The target is the HTH crp-type domain of the cyclic AMP receptor protein from Thermus thermophilus: EEARNRVAYALLKLLRQGLGPLFQIRHHELAALAGTSRETVSRVLHALAEEGVVRLGPGTVEVREAA

The starting antibody Fv, numbered sequentially along each of its heavy and light chains, is: VH: QVQLQQWGAGLLKPSETLSLTCAVYGGSFSSYHWSWIRQPPGKGLEWIGEIDHSGNTYYNPSLKSRVTMSVDTSKNQFSLKVSSVTAADTAVYFCARVVKTTGYMDVWGKGTTVTVSS VL: QSVLTQPPSASGTPGQRVSISCSGSSSNIGVFYVWWYQQLPGTAPKLLIFNNNKRPSGVPDRFSGSKSGTSASLAISGLRSEDEADYYCAALELRTRYTVFGTGTKVTVL

Here is the predicted structure of the unmutated complex.
């Protein structure tokens, strides 16, 4: 819950700065922004990918448009 | 206690520009974001946009082309303009204080009824 | 565009418990906190619940919030006539970057 929230707020901050929706960002860099560990970010991002919220690629995270 | 007082013209003709102002009393202006929300008669709440004390804005995409928000930090005020109004812009308009870290609106103005006549 | 779905109405008699659902998605309720607003007839909305289940000062403890997965619920126990109002859930939406409100629920005290 808190980890998902931290990762989502980090992505939101980036999106509001005009970056993305496709980010060239490593998981440890996102972890620094979210105030959590790289391992936690990786687990949260994979869960969000399974849920259709993000798409993950080599060195990339994309916030998907579809509902 | 923080209070929001809002004002502006309540009756407009089609194609005119809606202009509303909200003044903030009794609190920090720079520690929060500031939002406008509207509610057409008998309908739900629609988020219009949000502005920080530096003037950075975020708008509802469905309204973005017609909406401008601004701040006057010397007066602790923020404003909304909606250009080219039609009957669809008839609503009660609320200003609100936004808690930055989470985004909830903890203080609301009393609302301004705006009617766009034919 | 994303919307949080609520039943259009709910009702109860004085003293009863009324619950209002708020259904969202993984990109809003699933990752962000839920807030609830009470709107008494003819007035501005007022913050009722923030961060899923927290009450601001002055909100009675008969109002409670909860969240599970992509859904949230507001419960009003010990229903009183002054609770007759419209209730809106709200959350941030990651895809649009902004606040999304629920469709609203009118609570009637019978």

All structures and effects described here are computed predictions, and none has been measured.

The predicted effect of light S27W on binding, judged against the starting design, is an improvement. In CDR-L1, tryptophan keeps serine's contact with target V53, reaches target A66 and hydrogen-bonds to the backbone of target R64. This wider coverage may outweigh the bonds that light R95 loses to the backbone of target G52 and R64. The variant becomes the incumbent.

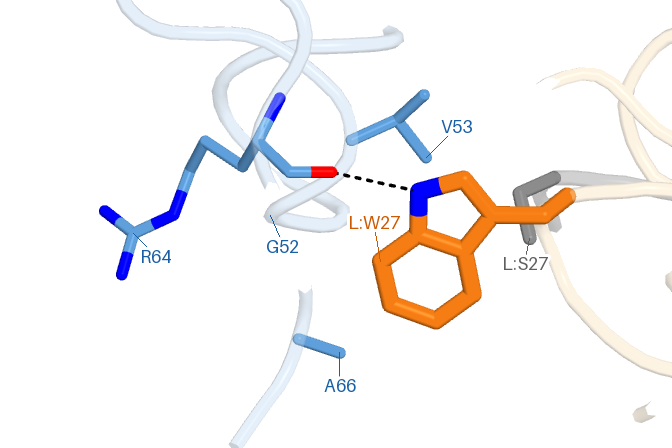
Light S27W is shown with the old side chain in gray, the new in orange, and target G52, V53, R64 and A66 in blue. Here and below, any dashes link polar atoms that lie close in one sampled model; only those that persist from model to model count as bonds in the text.

Heavy E50W, heavy T101I and light E93Q together are predicted to render the binder far less potent than the incumbent. Heavy position 50, in CDR-H2, trades a salt bridge with target R16 for packing, while the other two positions only graze the target. Losing the charge pair is a plausible cause, but it is not isolated.

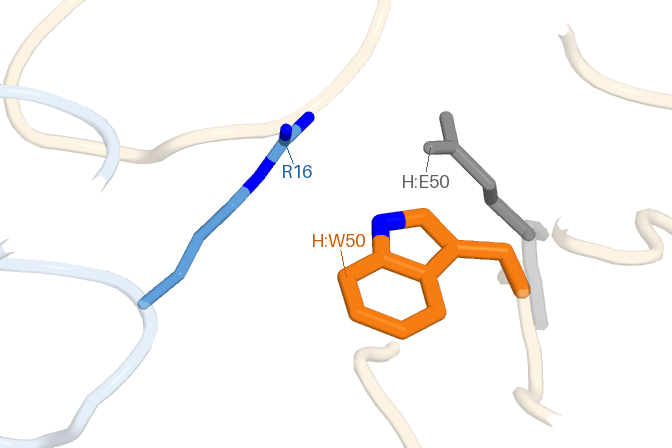
Heavy E50W is shown with target R16.

Next to the incumbent, the light N52K variant is predicted to bind about equally well. In CDR-L2, a hydrogen bond to target E1 gives way to packing, with no salt bridge despite the opposite charges. The replacement is not kept.

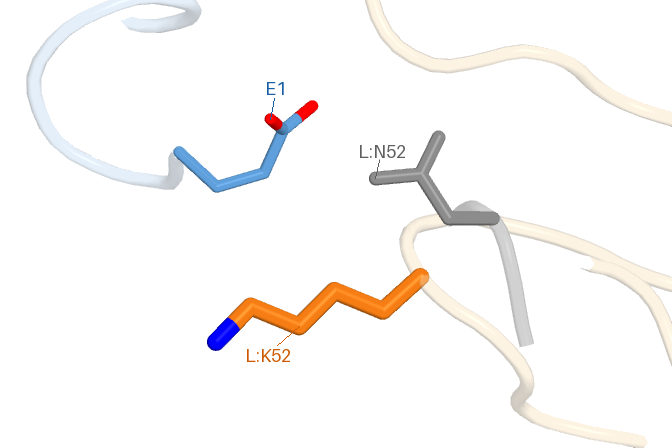
Light N52K is shown with target E1.

The computed effect of light E93Y on binding is a large reduction from the incumbent. This CDR-L3 glutamate only brushes target L12, whereas tyrosine rests against target A66. The salt bridge from heavy E50 to target R16 disappears, suggesting an indirect cost.

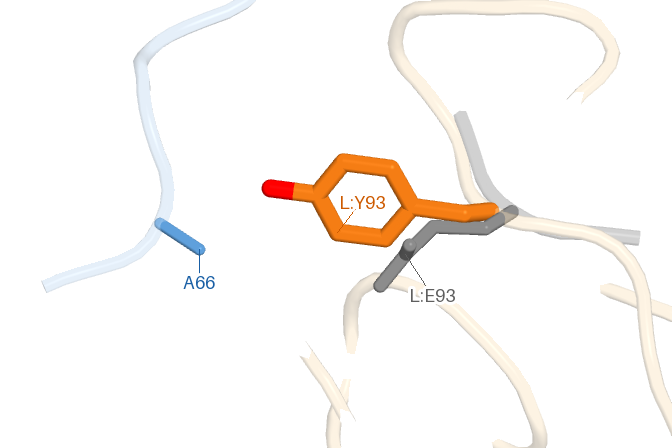
Light E93Y is shown with target A66.

Light F32W with light L94V is expected to render the binder far less potent than the incumbent. The phenylalanine covers target A8, Y9 and L12, and the leucine fits against target L11, L12, L15 and V63. The variant cannot be placed reliably, so a poorer fit to this hydrophobic surface is only an inference.

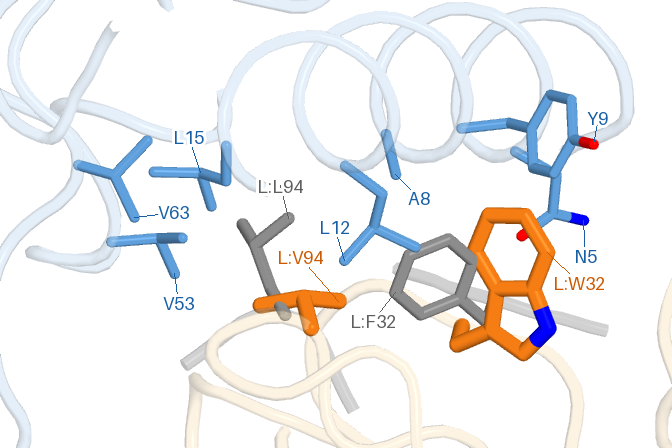
Light F32W and L94V are shown with target N5, A8, Y9, L12, L15, V53 and V63.

Next to the incumbent, the heavy K100W variant is modelled to bind about as well. Either residue at this CDR-H3 position bonds to target Y9 through its backbone, which may explain the tolerance. Lysine stays.

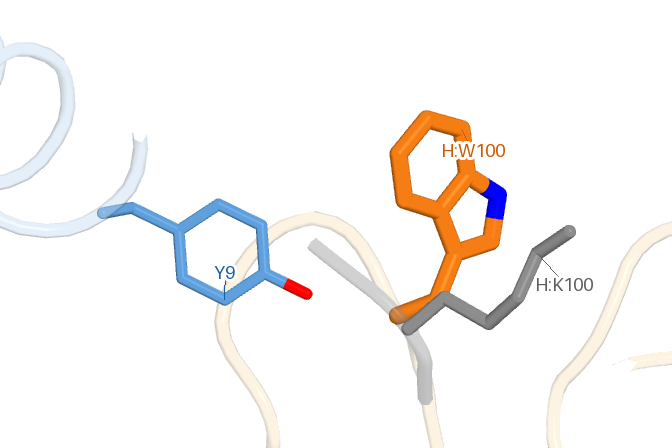
Heavy K100W is shown with target Y9.

The predicted effect of heavy E50Q, light F32R and light N52R, judged against the incumbent, is a large reduction in binding. The original residues supply, respectively, a salt bridge to target R16, aromatic packing on the target helix and a hydrogen bond to target E1. No dependable pose emerges, and their contributions cannot be separated.

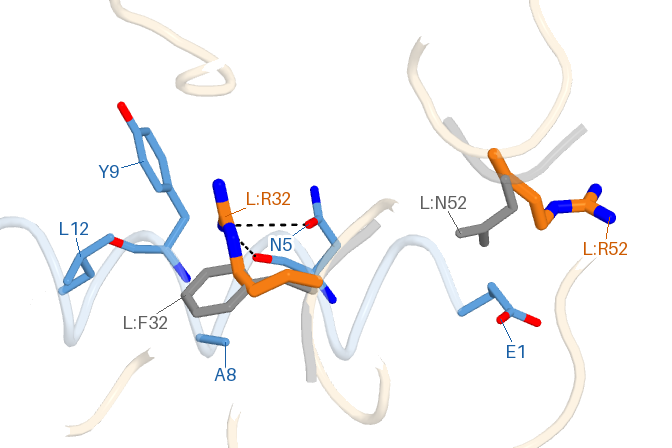
Light F32R and N52R are shown with target E1, N5, A8, Y9 and L12.

Light Y98A is predicted to make the binder slightly more potent than the incumbent. Both residues at this CDR-L3 position scarcely reach target R16, so the contacts do not explain the gain. The replacement is carried forward.

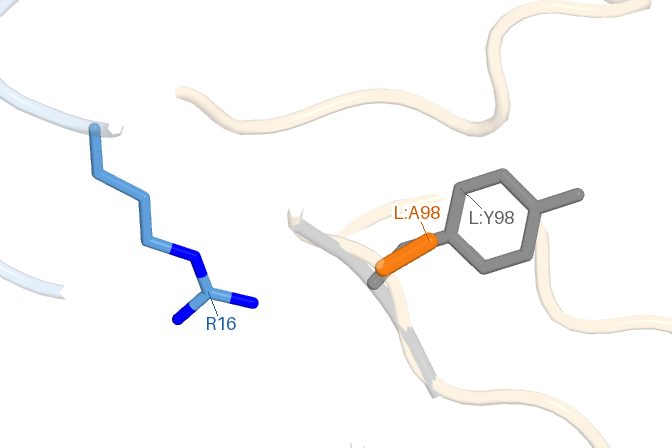
Light Y98A is shown with target R16.

Next to the new incumbent, the light V31A variant is expected to bind about equally well. Valine in CDR-L1 lies against target A8 and V53, while alanine makes only glancing contacts, suggesting that this packing contributes little. Valine is retained.

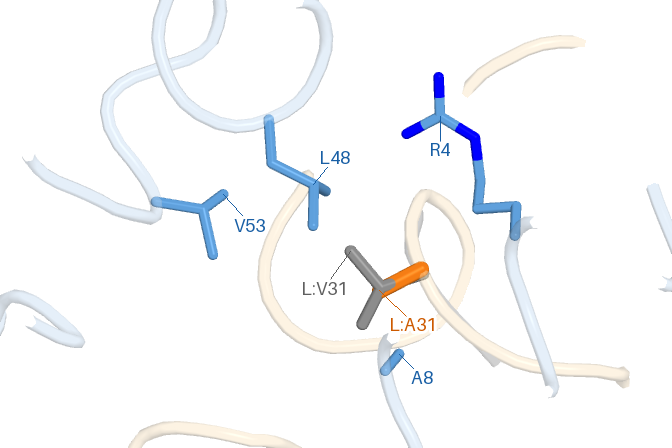
Light V31A is shown with target R4, A8, L48 and V53.

The modelled effect of light L92Y on binding, relative to the incumbent, is roughly neutral. Tyrosine in CDR-L3 preserves packing with target Y9 and L12 and adds target R16, but losses elsewhere, including the backbone bond from light Y33 to target N5, may offset this. The incumbent stands.

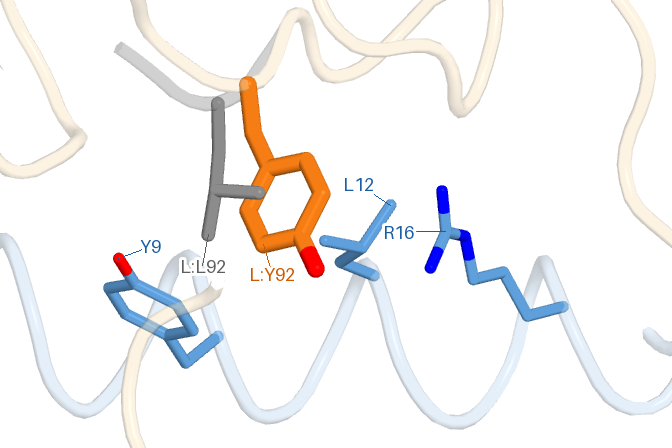
Light L92Y is shown with target Y9, L12 and R16.

Light F32R with light Y33N is predicted to leave the binder far less potent than the incumbent. In CDR-L1, arginine bonds to target N5 and still meets target Y9, but gives up target A8 and L12, while asparagine loses tyrosine's contact with target E1. Polar bonds seem a poor substitute for hydrophobic cover, although neither replacement is tested alone.

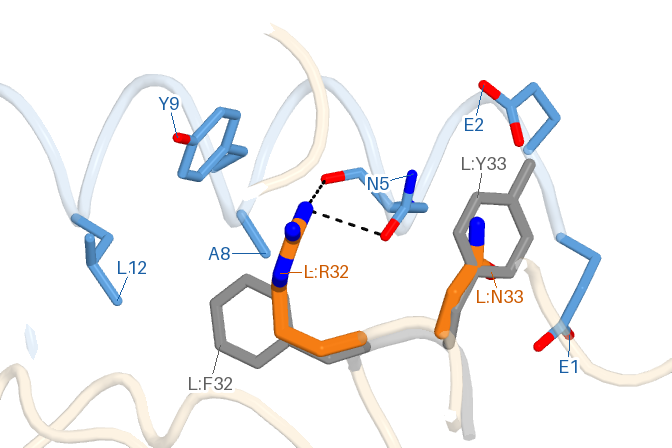
Light F32R and Y33N are shown with target E1, E2, N5, A8, Y9 and L12.

Next to the incumbent, the heavy Y58T variant is computed to bind slightly better. Both CDR-H2 side chains lie against target R16, leaving the difference unexplained. Threonine is carried forward.

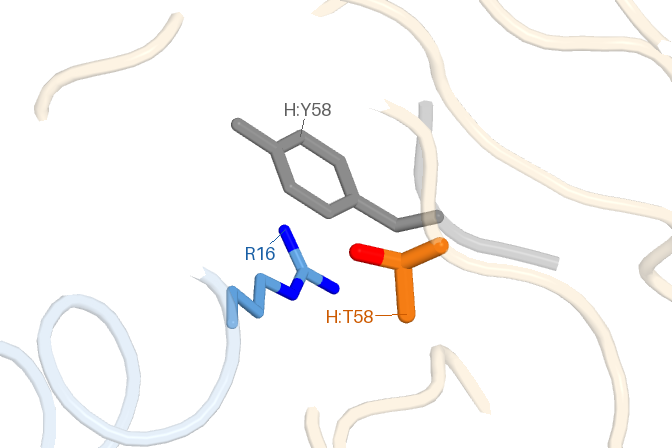
Heavy Y58T is shown with target R16.

The expected effect of light W27R on binding, judged against the incumbent, is a reduction. Tryptophan packs against target V53, R64, E65 and A66. Arginine retains only the last of these packing contacts, and its new bonds to the backbone of target G52, R64 and E65 apparently do not compensate.

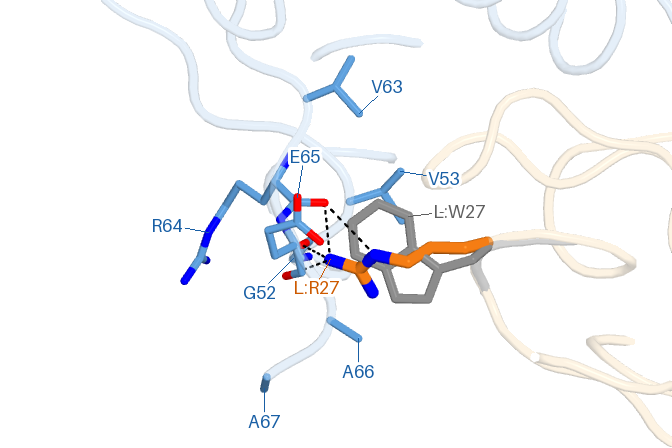
Light W27R is shown with target G52, V53 and V63 to A67.

Light L92Y with light R95E is predicted to render the binder slightly more potent than the incumbent. Tyrosine again reaches target R16. Glutamate in CDR-L3 keeps arginine's contact with target A66 and adds a bond to its backbone, though it sits near the like charge of target E65. Light L92Y alone is neutral on an earlier incumbent, so the gain may depend on the glutamate or on the combination. Both are kept.

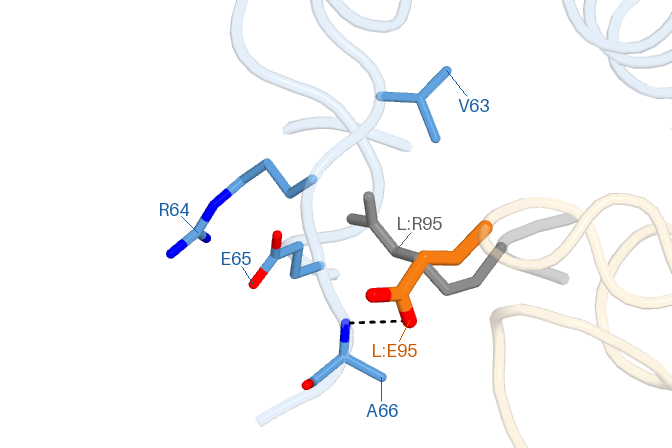
Light R95E is shown with target V63 to A66.

Next to the incumbent, the variant with heavy T102E, light W27S and light E95R is modelled to bind slightly better. Heavy position 102, in CDR-H3, keeps its backbone bond to target Y9. Serine contacts only target V53, while arginine removes the like-charge pairing and bonds to the backbone of target G52, R64 and A66. Light R97 also gains a salt bridge with target E65. A small residue at light 27 may leave room for light R95, consistent with the bonds lost on introducing tryptophan. All three replacements are carried forward.

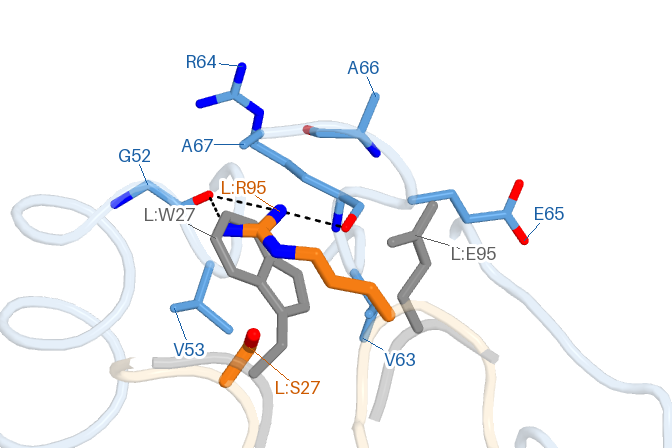
Light E95R and W27S are shown with target G52, V53 and V63 to A67.

The computed effect of light S27V, G30W and L94A on binding is a large reduction from the incumbent. The binder shifts, with valine moving to target R64, E65 and A66, and tryptophan meeting target R4 and E51 in place of glycine's backbone bond to target R4. Alanine retains only target L15 from leucine's hydrophobic patch. Added bulk in CDR-L1 and lost packing in CDR-L3 could both contribute.

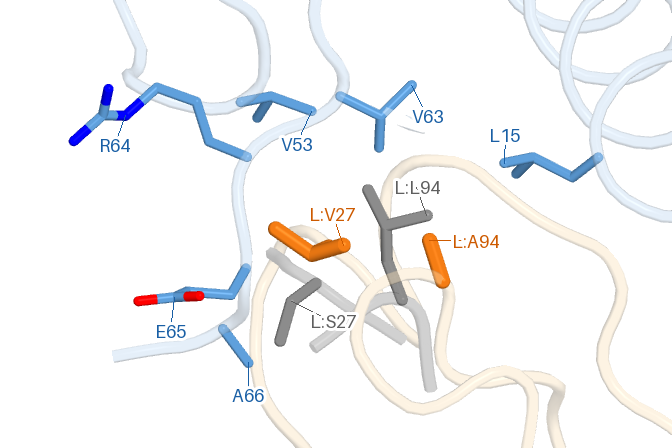
Light L94A and S27V are shown with target L15, V53 and V63 to A66, with the old binder laid onto the new pose.

Light R97I is expected to make the binder far less potent than the incumbent. Isoleucine in CDR-L3 lies against target L15 and R16, but cannot reproduce arginine's bond to the backbone of target L15 or its salt bridge with target E65. Packing alone appears insufficient here.

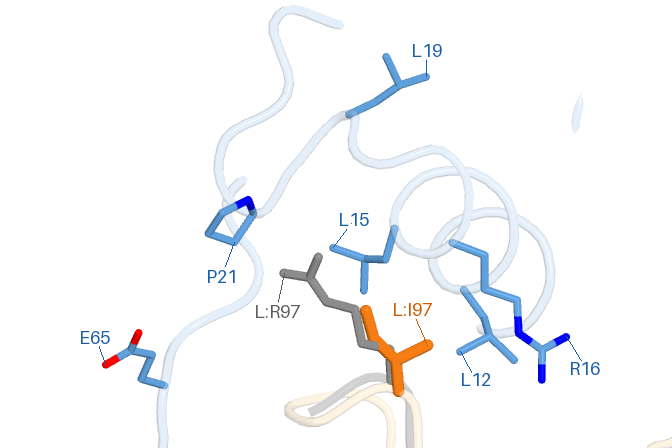
Light R97I is shown with target L12, L15, R16, L19, P21 and E65.

Next to the incumbent, the heavy T58Y variant is predicted to bind worse. Either residue touches target R16, but with tyrosine present, light Y92 loses its own contact there. The two rings may compete for space around that arginine.

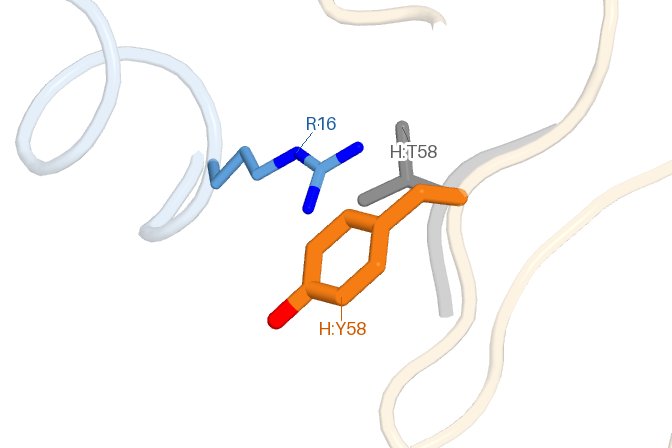
Heavy T58Y is shown with target R16.

The modelled effect of light R95N on binding, judged against the incumbent, is a reduction. Asparagine still touches target E65 but seems too short to maintain the bonds to the backbone of target G52, R64 and A66. Arginine stays.

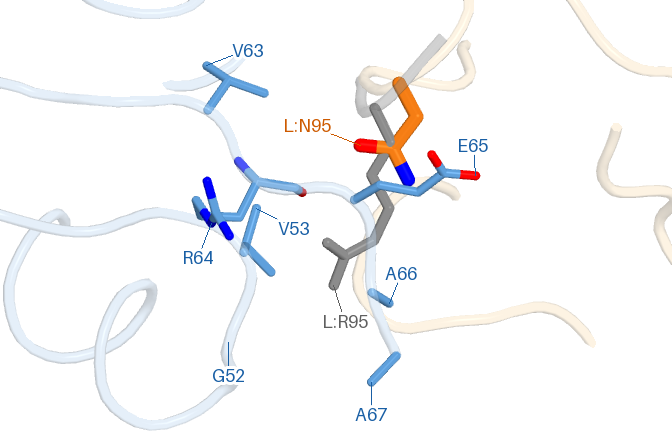
Light R95N is shown with target G52, V53 and V63 to A67.

The best design overall differs from the start by heavy Y58T and T102E and light L92Y and Y98A. It has a confidently modelled interface and is predicted to bind far better than the start: VH: QVQLQQWGAGLLKPSETLSLTCAVYGGSFSSYHWSWIRQPPGKGLEWIGEIDHSGNTTYNPSLKSRVTMSVDTSKNQFSLKVSSVTAADTAVYFCARVVKTEGYMDVWGKGTTVTVSS VL: QSVLTQPPSASGTPGQRVSISCSGSSSNIGVFYVWWYQQLPGTAPKLLIFNNNKRPSGVPDRFSGSKSGTSASLAISGLRSEDEADYYCAAYELRTRATVFGTGTKVTVL

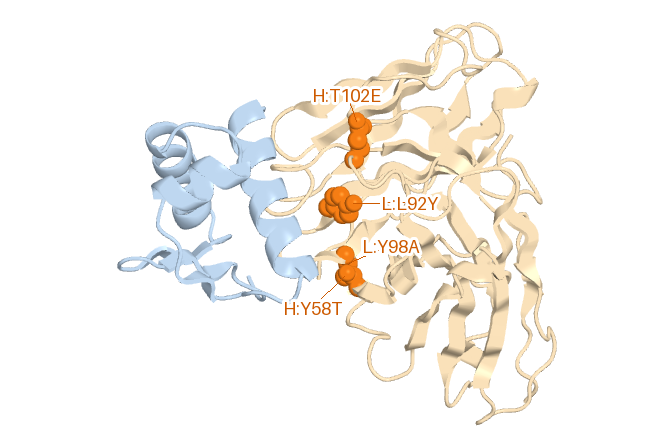
The final complex is shown with the target in pale blue, the binder in pale orange and the side chains that differ from the start as orange spheres.

The predictions favor a hydrophobic center supplied by the light chain, with aromatic light F32 over target A8, Y9 and L12, and aliphatic light L94 against target L11, L12, L15 and V63. Beside it, they favor long hydrogen-bond donors: light R97 links the backbone of target L15 to target E65, and light R95, accompanied by a small serine at light 27, reaches the backbone of the target's loops. Around target R16, the preferred arrangement is acidic heavy E50, compact heavy T58 and aromatic light Y92.

Single replacements argue against isoleucine at light 97, asparagine at light 95, arginine at light 27, and tyrosine at light 93 or heavy 58. Combined replacements, which assign cause less surely, argue against removing the charge of heavy E50, making light F32 larger or charged, shortening light L94, or adding bulk at light G30.